# Variants of a nanobody against the toxin RelE

The nanobody covers a largely helical face of RelE, an addiction module toxin from Coriobacteriaceae. Two helical stretches present a patch of nonpolar side chains among acidic and basic ones, and a strand runs along one edge.

Target sequence: MAYKLEILESARRDEEDIVRYLARDAGSPAAALKFMDELDARAHSIQLSPFSRPLCLDASLAEAGYRSFAIMSYVVLYLVKEDTVYIARIFHQRQDYAGYVYVDESN

Starting nanobody: QLQLVESGGGLVQAGGSLRLSCTASGSTFEMGWFRQGPGKEREFVASIRWSGIITYYVDSVKGRFTISRDNAKNTLYLQMNSLKSEDTAVYYCAAVDSSGNGAYSHWGKGTRVTVSS

Backbone model:
């Protein structure tokens, strides 16, 4: 089954913020590059097998159909709609992110 | 500041192949190819993320064009196979600056591709 992959603007902004934090604030350009490489590799893997990850443990996210995978200390949230995998948000694993996730209709 | 220089354009017969290159003067994140045919608006052709793994193509070139990059050389490529007369255009290399996706802020001067029948 061939799925499309869309990295939503919200996730692109989250990615940019994380890369900037790792490279600048954490002083690790190497960690920033690793995060970028791992994000793309895992997103590509999900594109090939979108249902290989379980629904989120949080009841609200699960009911909305969200699934997740981890990159370093970050959780990537994604949703499968029709023939497309949407990478929606990227949060630090310590964030209480369930209240900040919704279906992005603004695109 | 960031400079992008395209090369590899030329005249080719329909069904032929060309490989475009774009050398960047520094590191880039997302890069892409755009084209402008005679009397047409500039259109998206293909893009590639930093890793080289995730790529996007306009439907009219899928299966015929392959975008790739060599980060050690700061170079972007477009392999164009099975060329058609409608592929005739000036091809532009573009890059997103260090701040994010979707806002191509750096552009080359273009390289001309002419596909003869």
């Amino acid at each position: 089954m061939a799925y499309k992959l869309e990295i939503l603007e919200s996730a692109r902004r989250d990615e940019e913020d994380i890369v900037r934090y790792l490279a600048r604030d954490a002083g690790s350009p190497a960690a920033a590059l690793k995060f970028m490489d791992e994000l793309d590799a895992r997103a590509h893997s999900i594109q090939l097998s979108p249902f290989s990850r379980p629904l989120c443990l949080d009841a609200s996210l699960a009911e909305a159909g969200y699934r997740s995978f981890a990159i370093m200390s970050y959780v990537v949230l994604y949703l499968v709609k029709e023939d497309t995998v949407y990478i929606a948000r990227i949060f630090h694993q310590r964030q209480d992110y369930a209240g900040y996730v919704y279906v992005d209709e603004s695109n | 500041q960031l400079q992008l220089v395209e090369s590899g354009g030329g005249l080719v017969q329909a069904g032929g192949s060309l490989r475009l290159s774009c050398t960047a003067s520094g590191s880039t994140f997302e890069m892409g190819w755009f084209r402008q045919g005679p009397g047409k608006e500039r259109e998206f052709v293909a893009s590639i993320r930093w890793s080289g793994i995730i790529t996007y193509y306009v439907d009219s070139v899928k299966g015929r064009f392959t975008i790739s990059r060599d980060n050690a050389k700061n170079t972007l490529y477009l392999q164009m196979n099975s060329l058609k007369s409608e592929d005739t255009a000036v091809y532009y290399c573009a890059a997103v600056d260090s701040s994010g996706n979707g806002a191509y802020s750096h552009w080359g001067k273009g390289t001309r591709v002419t596909v003869s029948s």

Nothing here has been measured, and the structures and effects on binding are all computed predictions. Numbering is sequential along each chain and follows no antibody convention. Each round makes its changes on the incumbent, the best design so far.

At the start, CDR2 supplies most of the interface. Binder R49 forms salt bridges with target E15 and D40, and binder W50 lies against target L33 and M36. Binder S51, I53 and I54 gather around target D40 and its neighbours, while binder Y56 hydrogen-bonds to the backbone of target L5. From CDR1, F29 meets target M36 and E30 pairs with target R12.

## Round 1: I53V and I54N

Together, I53V and I54N in CDR2 are predicted to weaken binding greatly. In the starting design, I53 rests on target A41 and H44, and I54 spans target L5 and D40. Valine shortens one side chain and asparagine makes the other polar, so lost nonpolar packing is a plausible cause. The variant cannot be placed reliably, and the starting design remains the incumbent.

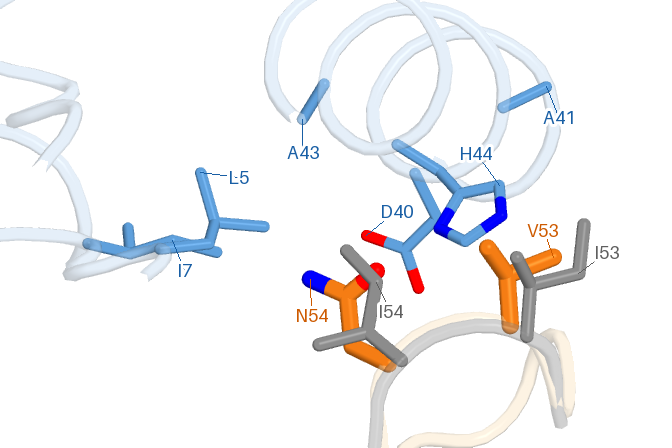
I54N and I53V laid onto the earlier pose near target L5, D40, A41 and H44, with old side chains gray, new ones orange and target residues blue. Dashes in these pictures mark polar contacts in a single prediction; the text counts only contacts that most of the models share.

## Round 2: F29Y, I54T and N101D

With one change in each CDR, F29Y, I54T and N101D, the nanobody is predicted to bind far worse. Tyrosine adds a hydroxyl to the ring that meets target M36, threonine offers target L5 less hydrocarbon, and aspartate puts a charge at a position with no regular partner. No dependable pose emerges, and any of the three could be responsible.

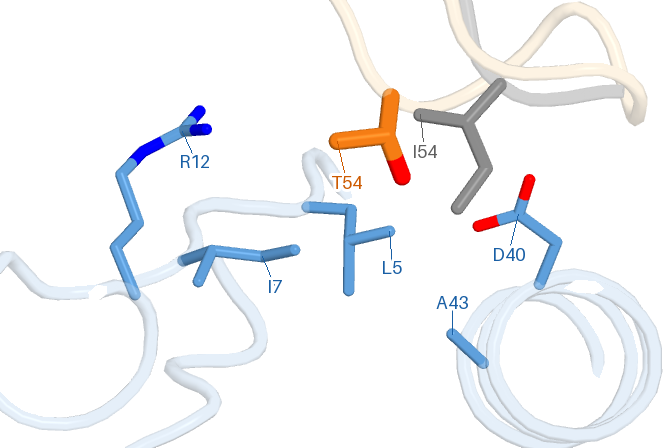
I54T with target L5, I7, R12, D40 and A43.

## Round 3: N101Q and A103K

The CDR3 pair N101Q and A103K outperforms the starting design in silico. Neither original residue holds a lasting contact. The longer glutamine just reaches target E9 and R13, while the lysine finds no consistent partner. Its charge may suit the acidic residues on this face, but such faint contacts do not really explain the gain. Both changes are carried forward in the new incumbent.

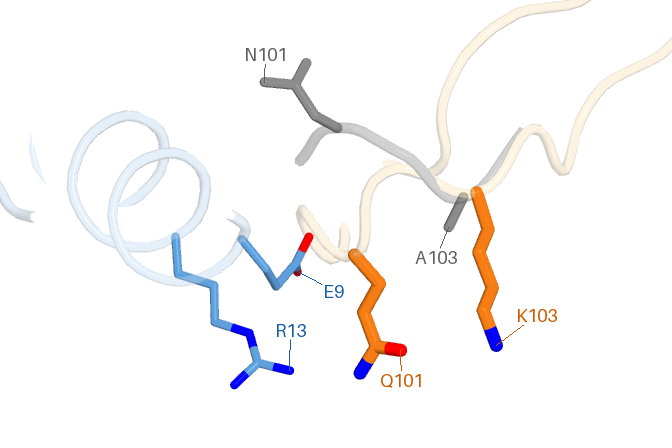
N101Q and A103K near target E9 and R13, with the old binder laid onto the new pose.

## Round 4: I54T and S98T

The modelled interaction gets much weaker with I54T in CDR2 and S98T in CDR3. The incumbent's S98 only grazes target E16, whereas its I54 is seated against target L5 and D40. This variant has no trustworthy pose, but every replacement of I54 has accompanied a large loss, which suggests that the site needs a full nonpolar side chain.

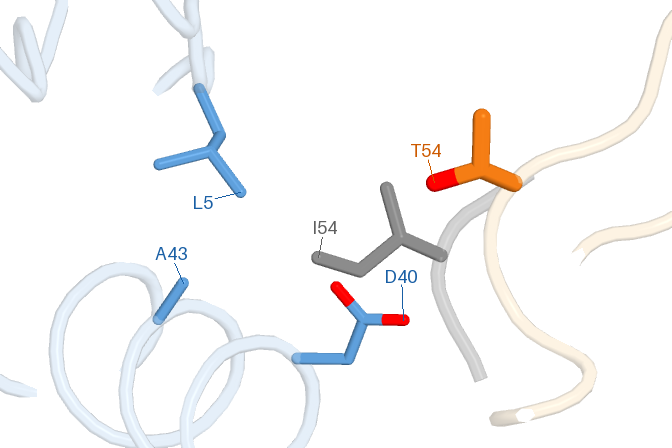
I54T beside target L5, D40 and A43.

## Round 5: S98T and G100N

Combining S98T with G100N, both in CDR3, leaves predicted binding about the same. The backbone hydrogen bond from binder G100 to target E16 goes, but the backbone of Q101 takes it over. Q101 also settles against target R13, and the T98 backbone bonds to target R20. The loop seems to trade contacts of similar worth, and the incumbent stays. That S98T is tolerated here adds to the suspicion on I54T in round 4.

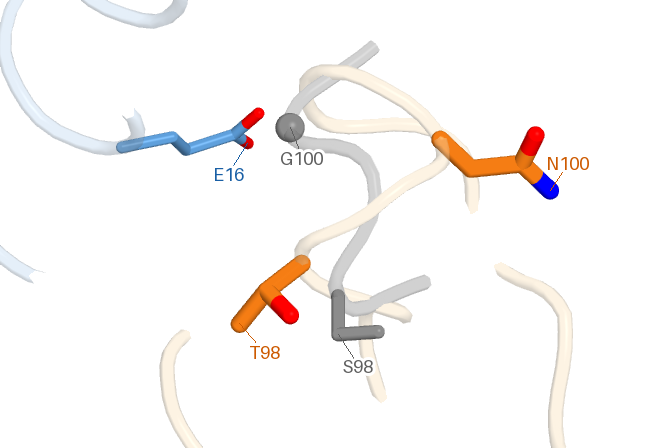
G100N and S98T near target E16, with the old binder laid onto the new pose.

## Round 6: R49H and G102Y

R49H in CDR2 with G102Y in CDR3 is predicted to be very harmful. Binder R49 lies across target I7 and bridges to target E15 and D40. Histidine is shorter and mostly uncharged, so it is unlikely to do that job. Tyrosine also adds bulk where G102 brushes target E9, and without a settled pose the two effects cannot be separated.

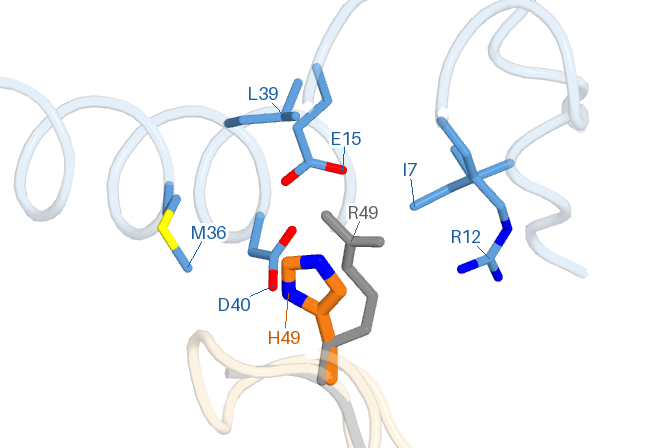
R49H laid onto the earlier pose among target I7, R12, E15 and D40.

## Round 7: G100N and Q101Y

The adjacent CDR3 changes G100N and Q101Y are predicted to be harmless, though of no benefit. Position 100 again gives up its backbone hydrogen bond to target E16, while the new tyrosine leans on that glutamate. The added packing may offset the lost bond. Neither change is kept.

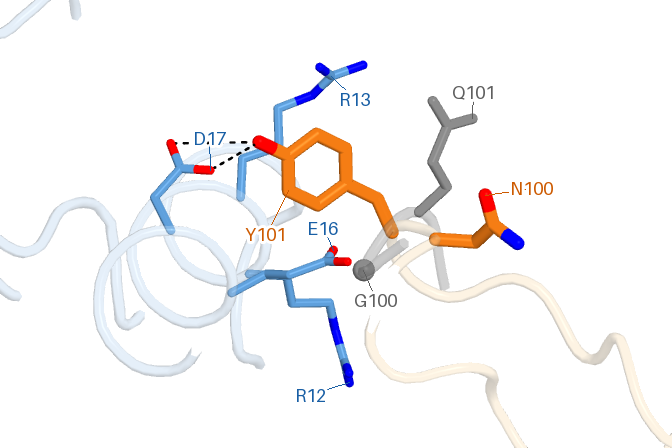
Q101Y and G100N near target R12, R13, E16 and D17, with the old binder laid onto the new pose.

## Round 8: E30Y, Y56F and Q101H

The variant carrying E30Y, Y56F and Q101H underperforms badly in silico. E30Y removes the charge that pairs with target R12. Y56F, at the end of CDR2, takes the hydroxyl from a residue that hydrogen-bonds to the backbone of target L5, and Q101H alters a marginal contact. The first two look costlier, but the complex is too uncertain to show what happens.

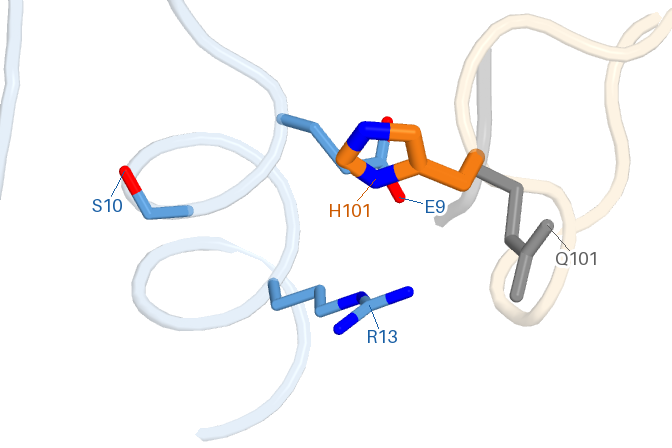
Q101H laid onto the earlier pose near target E9, S10 and R13.

## Round 9: S51T and G100N

S51T in CDR2, together with G100N, is predicted to weaken binding sharply. G100N has appeared in two neutral variants, so suspicion falls on the threonine. Binder S51 sits against target D40 and hydrogen-bonds to it. Threonine keeps the hydroxyl but adds a methyl close to the backbone, where there may be no room. Crowding remains an inference, since the variant finds no clear placement.

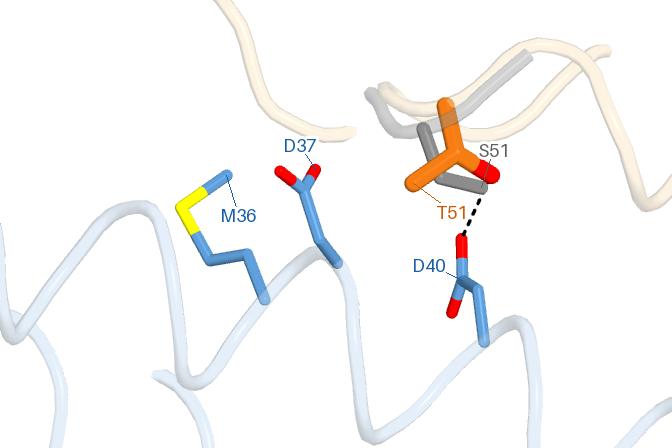
S51T beside target M36, D37 and D40.

## Round 10: R49E and Y56K

After R49E and Y56K, at opposite ends of CDR2, the nanobody is predicted to bind much worse. In the incumbent's geometry, the glutamate would face target E15 and D40, turning attraction into repulsion. The lysine also removes the ring that lies on target L5. There is no reliable pose, but the result agrees with round 6 in pointing to a need for arginine at binder position 49.

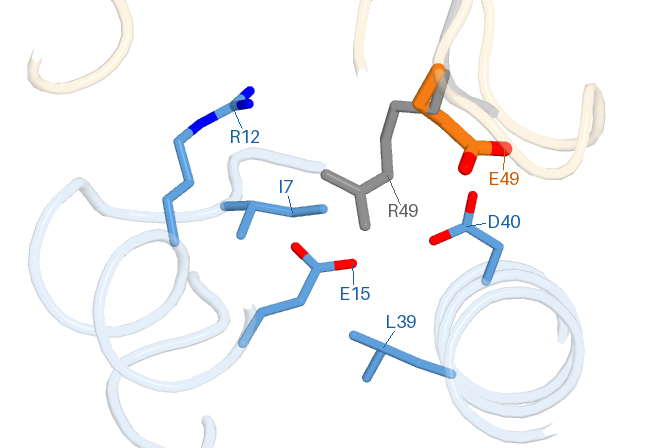
R49E laid onto the earlier pose among target I7, R12, E15, L39 and D40.

## Round 11: E30Y and W50Y

With E30Y in CDR1 and W50Y in CDR2, the modelled interaction gets weaker. Y30 lies against target R12 but cannot replace the salt bridge. Y50 still covers target L33 and M36 and also reaches D37. Gains elsewhere, including binder F29 against target E15, are not enough to compensate. The cost may come from the lost charge pair, the smaller ring at position 50, or both.

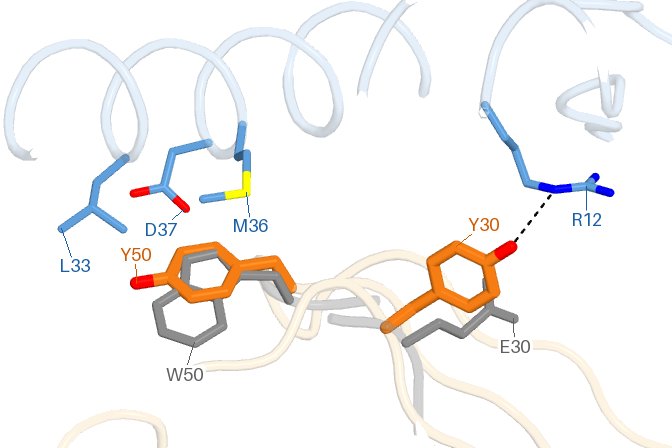
W50Y and E30Y with target R12, L33, M36 and D37.

## Round 12: E30Q and I53Y

Pairing E30Q with I53Y is predicted to do severe harm. Glutamine has roughly the shape of glutamate but no charge to offer target R12, and tyrosine may be too large for the place I53 occupies on target A41 and H44. The binding mode is unresolved. Every variant lacking binder E30 has fared worse, though each carries other changes too.

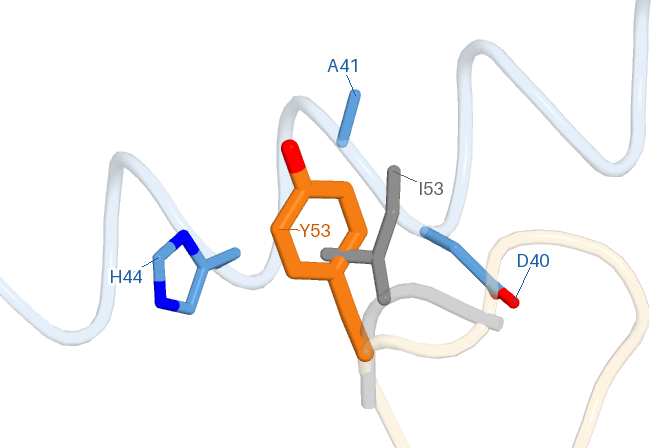
I53Y beside target D40, A41 and H44.

## Round 13: W50V and S98H

W50V and S98H underperform the incumbent in silico by a wide margin. Valine still touches target M36 but no longer reaches L33, and histidine loses the faint contact that S98 makes with target E16. The missing tryptophan surface is the likelier cause, as valine can bury much less of the nonpolar patch.

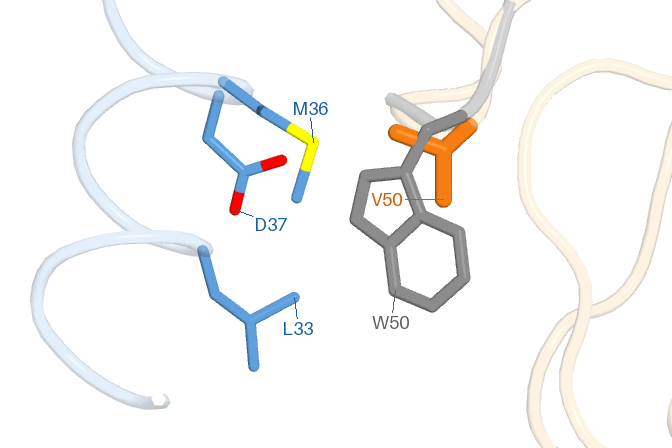
W50V with target L33, M36 and D37.

## Round 14: S51A, S98L and S99G

Replacing three serines, through S51A, S98L and S99G, is predicted to strengthen binding greatly. The pose shifts, and L98 now nestles among target V19, A23, L33 and M36, a nonpolar site that suits leucine. The G99 backbone hydrogen-bonds to target R24. A51 stays against target D40 without a hydroxyl, which together with round 9 suggests that small size matters most there.

Elsewhere, binder W50 gains a hydrogen bond to target D37, S27 meets target L33 and F29 meets target E15, while Y56 loses its bond to target L5. The leucine is an attractive explanation, but no variant isolates it. All three changes pass into the new incumbent.

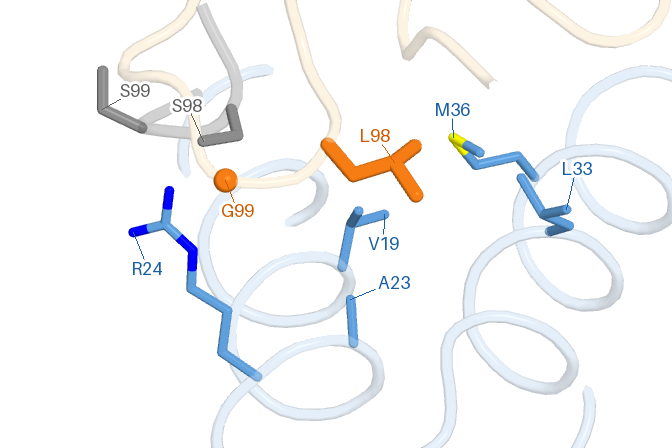
S98L and S99G near target V19, A23, R24, L33 and M36, with the old binder laid onto the new pose.

## Round 15: W50R and G99E

The variant with W50R and G99E is predicted to bind worse than the new incumbent. Arginine keeps contact with target L33 and M36 and forms a salt bridge with D37, but its slender chain probably covers the patch less well than an indole. E99 loses the backbone bond to target R24 and only skims R20. Binder S27 and L98 also come away from target L33, so lost packing may outweigh the new charge pair.

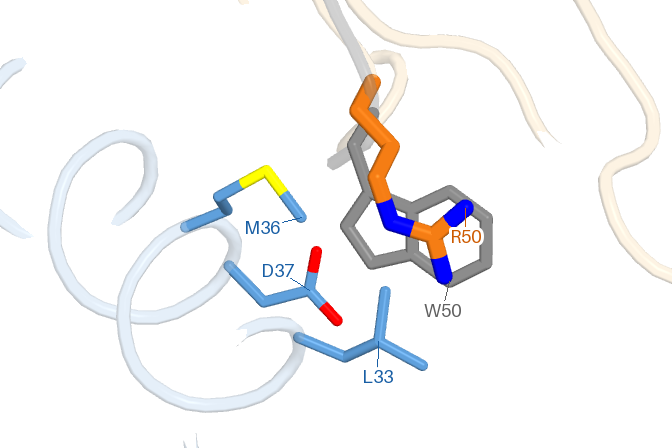
W50R beside target L33, M36 and D37.

## Round 16: S27R and F29W

Enlarging two CDR1 residues, with S27R and F29W, is predicted to be harmful. The incumbent's F29 contacts target E15, E16, V19 and M36, whereas tryptophan keeps only the glutamates. R27 hardly reaches target L33, and binder L98 loses target L33 and M36. CDR2 picks up some contacts, but the larger side chains appear to disturb the fit over the nonpolar patch.

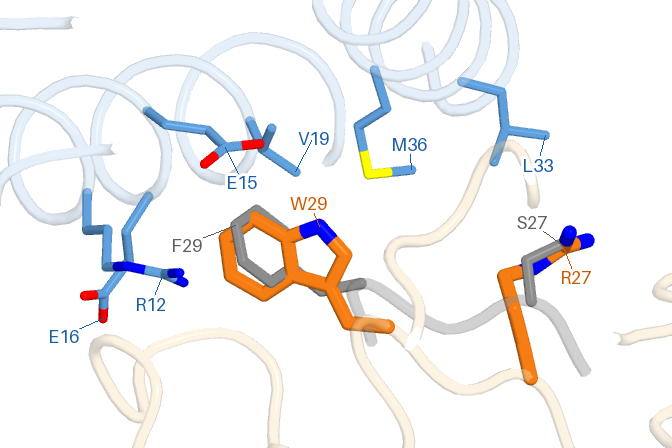
F29W and S27R with target E15, E16, V19, L33 and M36.

## Round 17: S27L and Y56W

The modelled interaction gets stronger with S27L and Y56W. Leucine gives CDR1 a nonpolar contact with target M36. Where Y56 only brushes target I7, tryptophan restores the hydrogen bond to the backbone of target L5, presumably through its ring NH. Binder W50 and A51 also gain backbone hydrogen bonds to target D40. Meanwhile L98 leaves target V19, L33 and M36, so that packing is apparently dispensable here. Either change could account for the gain, and both are kept.

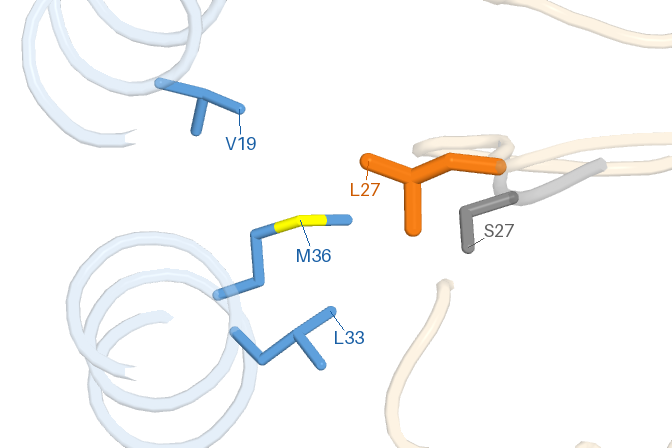
S27L near target V19, L33 and M36, with the old binder laid onto the new pose.

## The design with S27L, S51A, Y56W, S98L, S99G, N101Q and A103K

The round 17 variant ranks highest in the series. It is predicted to bind far better than the start, and its interface is modelled with confidence.

Final nanobody: QLQLVESGGGLVQAGGSLRLSCTASGLTFEMGWFRQGPGKEREFVASIRWAGIITWYVDSVKGRFTISRDNAKNTLYLQMNSLKSEDTAVYYCAAVDLGGQGKYSHWGKGTRVTVSS

CDR3 now lies along the target's first helical stretch, with L98 against target R20 and the backbones of G99 and Q101 bonded to target E16. Binder K103, unpaired when introduced, forms a salt bridge with target E9, although it also sits near the like charge of target R13.

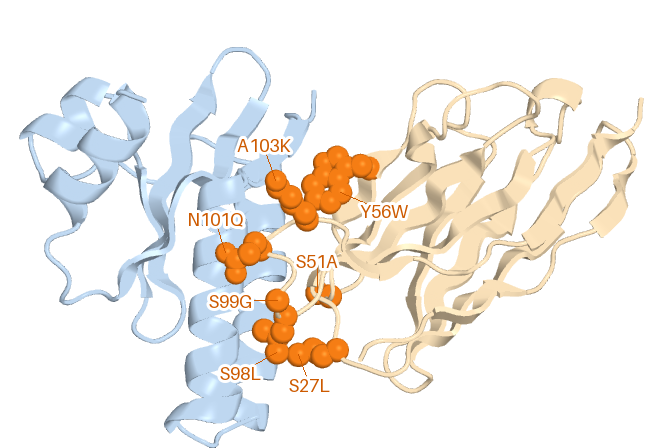
The whole final complex, with the target pale blue, the binder pale orange and the side chains that differ from the start as orange spheres.

## What this target wants from a binder

The predictions favor matched charges beside a well-covered nonpolar patch, though the changes come in groups and each position's role is inferred. The charges are binder R49, facing target E15 and D40, and binder E30, facing target R12. The patch around target V19, L33 and M36 is best served by tryptophan at binder position 50, phenylalanine at 29 and leucine at 27.

Around target D40, the predictions favor a small residue at binder position 51 and isoleucines at 53 and 54. At 56 they favor an aromatic side chain able to hydrogen-bond to the backbone of target L5. CDR3 is more permissive, especially at 100 and 101, and its contacts move from one design to the next. It does best with L98, G99, Q101 and K103.

The changes to avoid in the binder are neutralizing or reversing the charges at 30 and 49, making 54 polar, adding a branch at 51, replacing the broad ring at 50, and enlarging 27 and 29 together. A new salt bridge is not expected to help if it comes at the cost of nonpolar packing.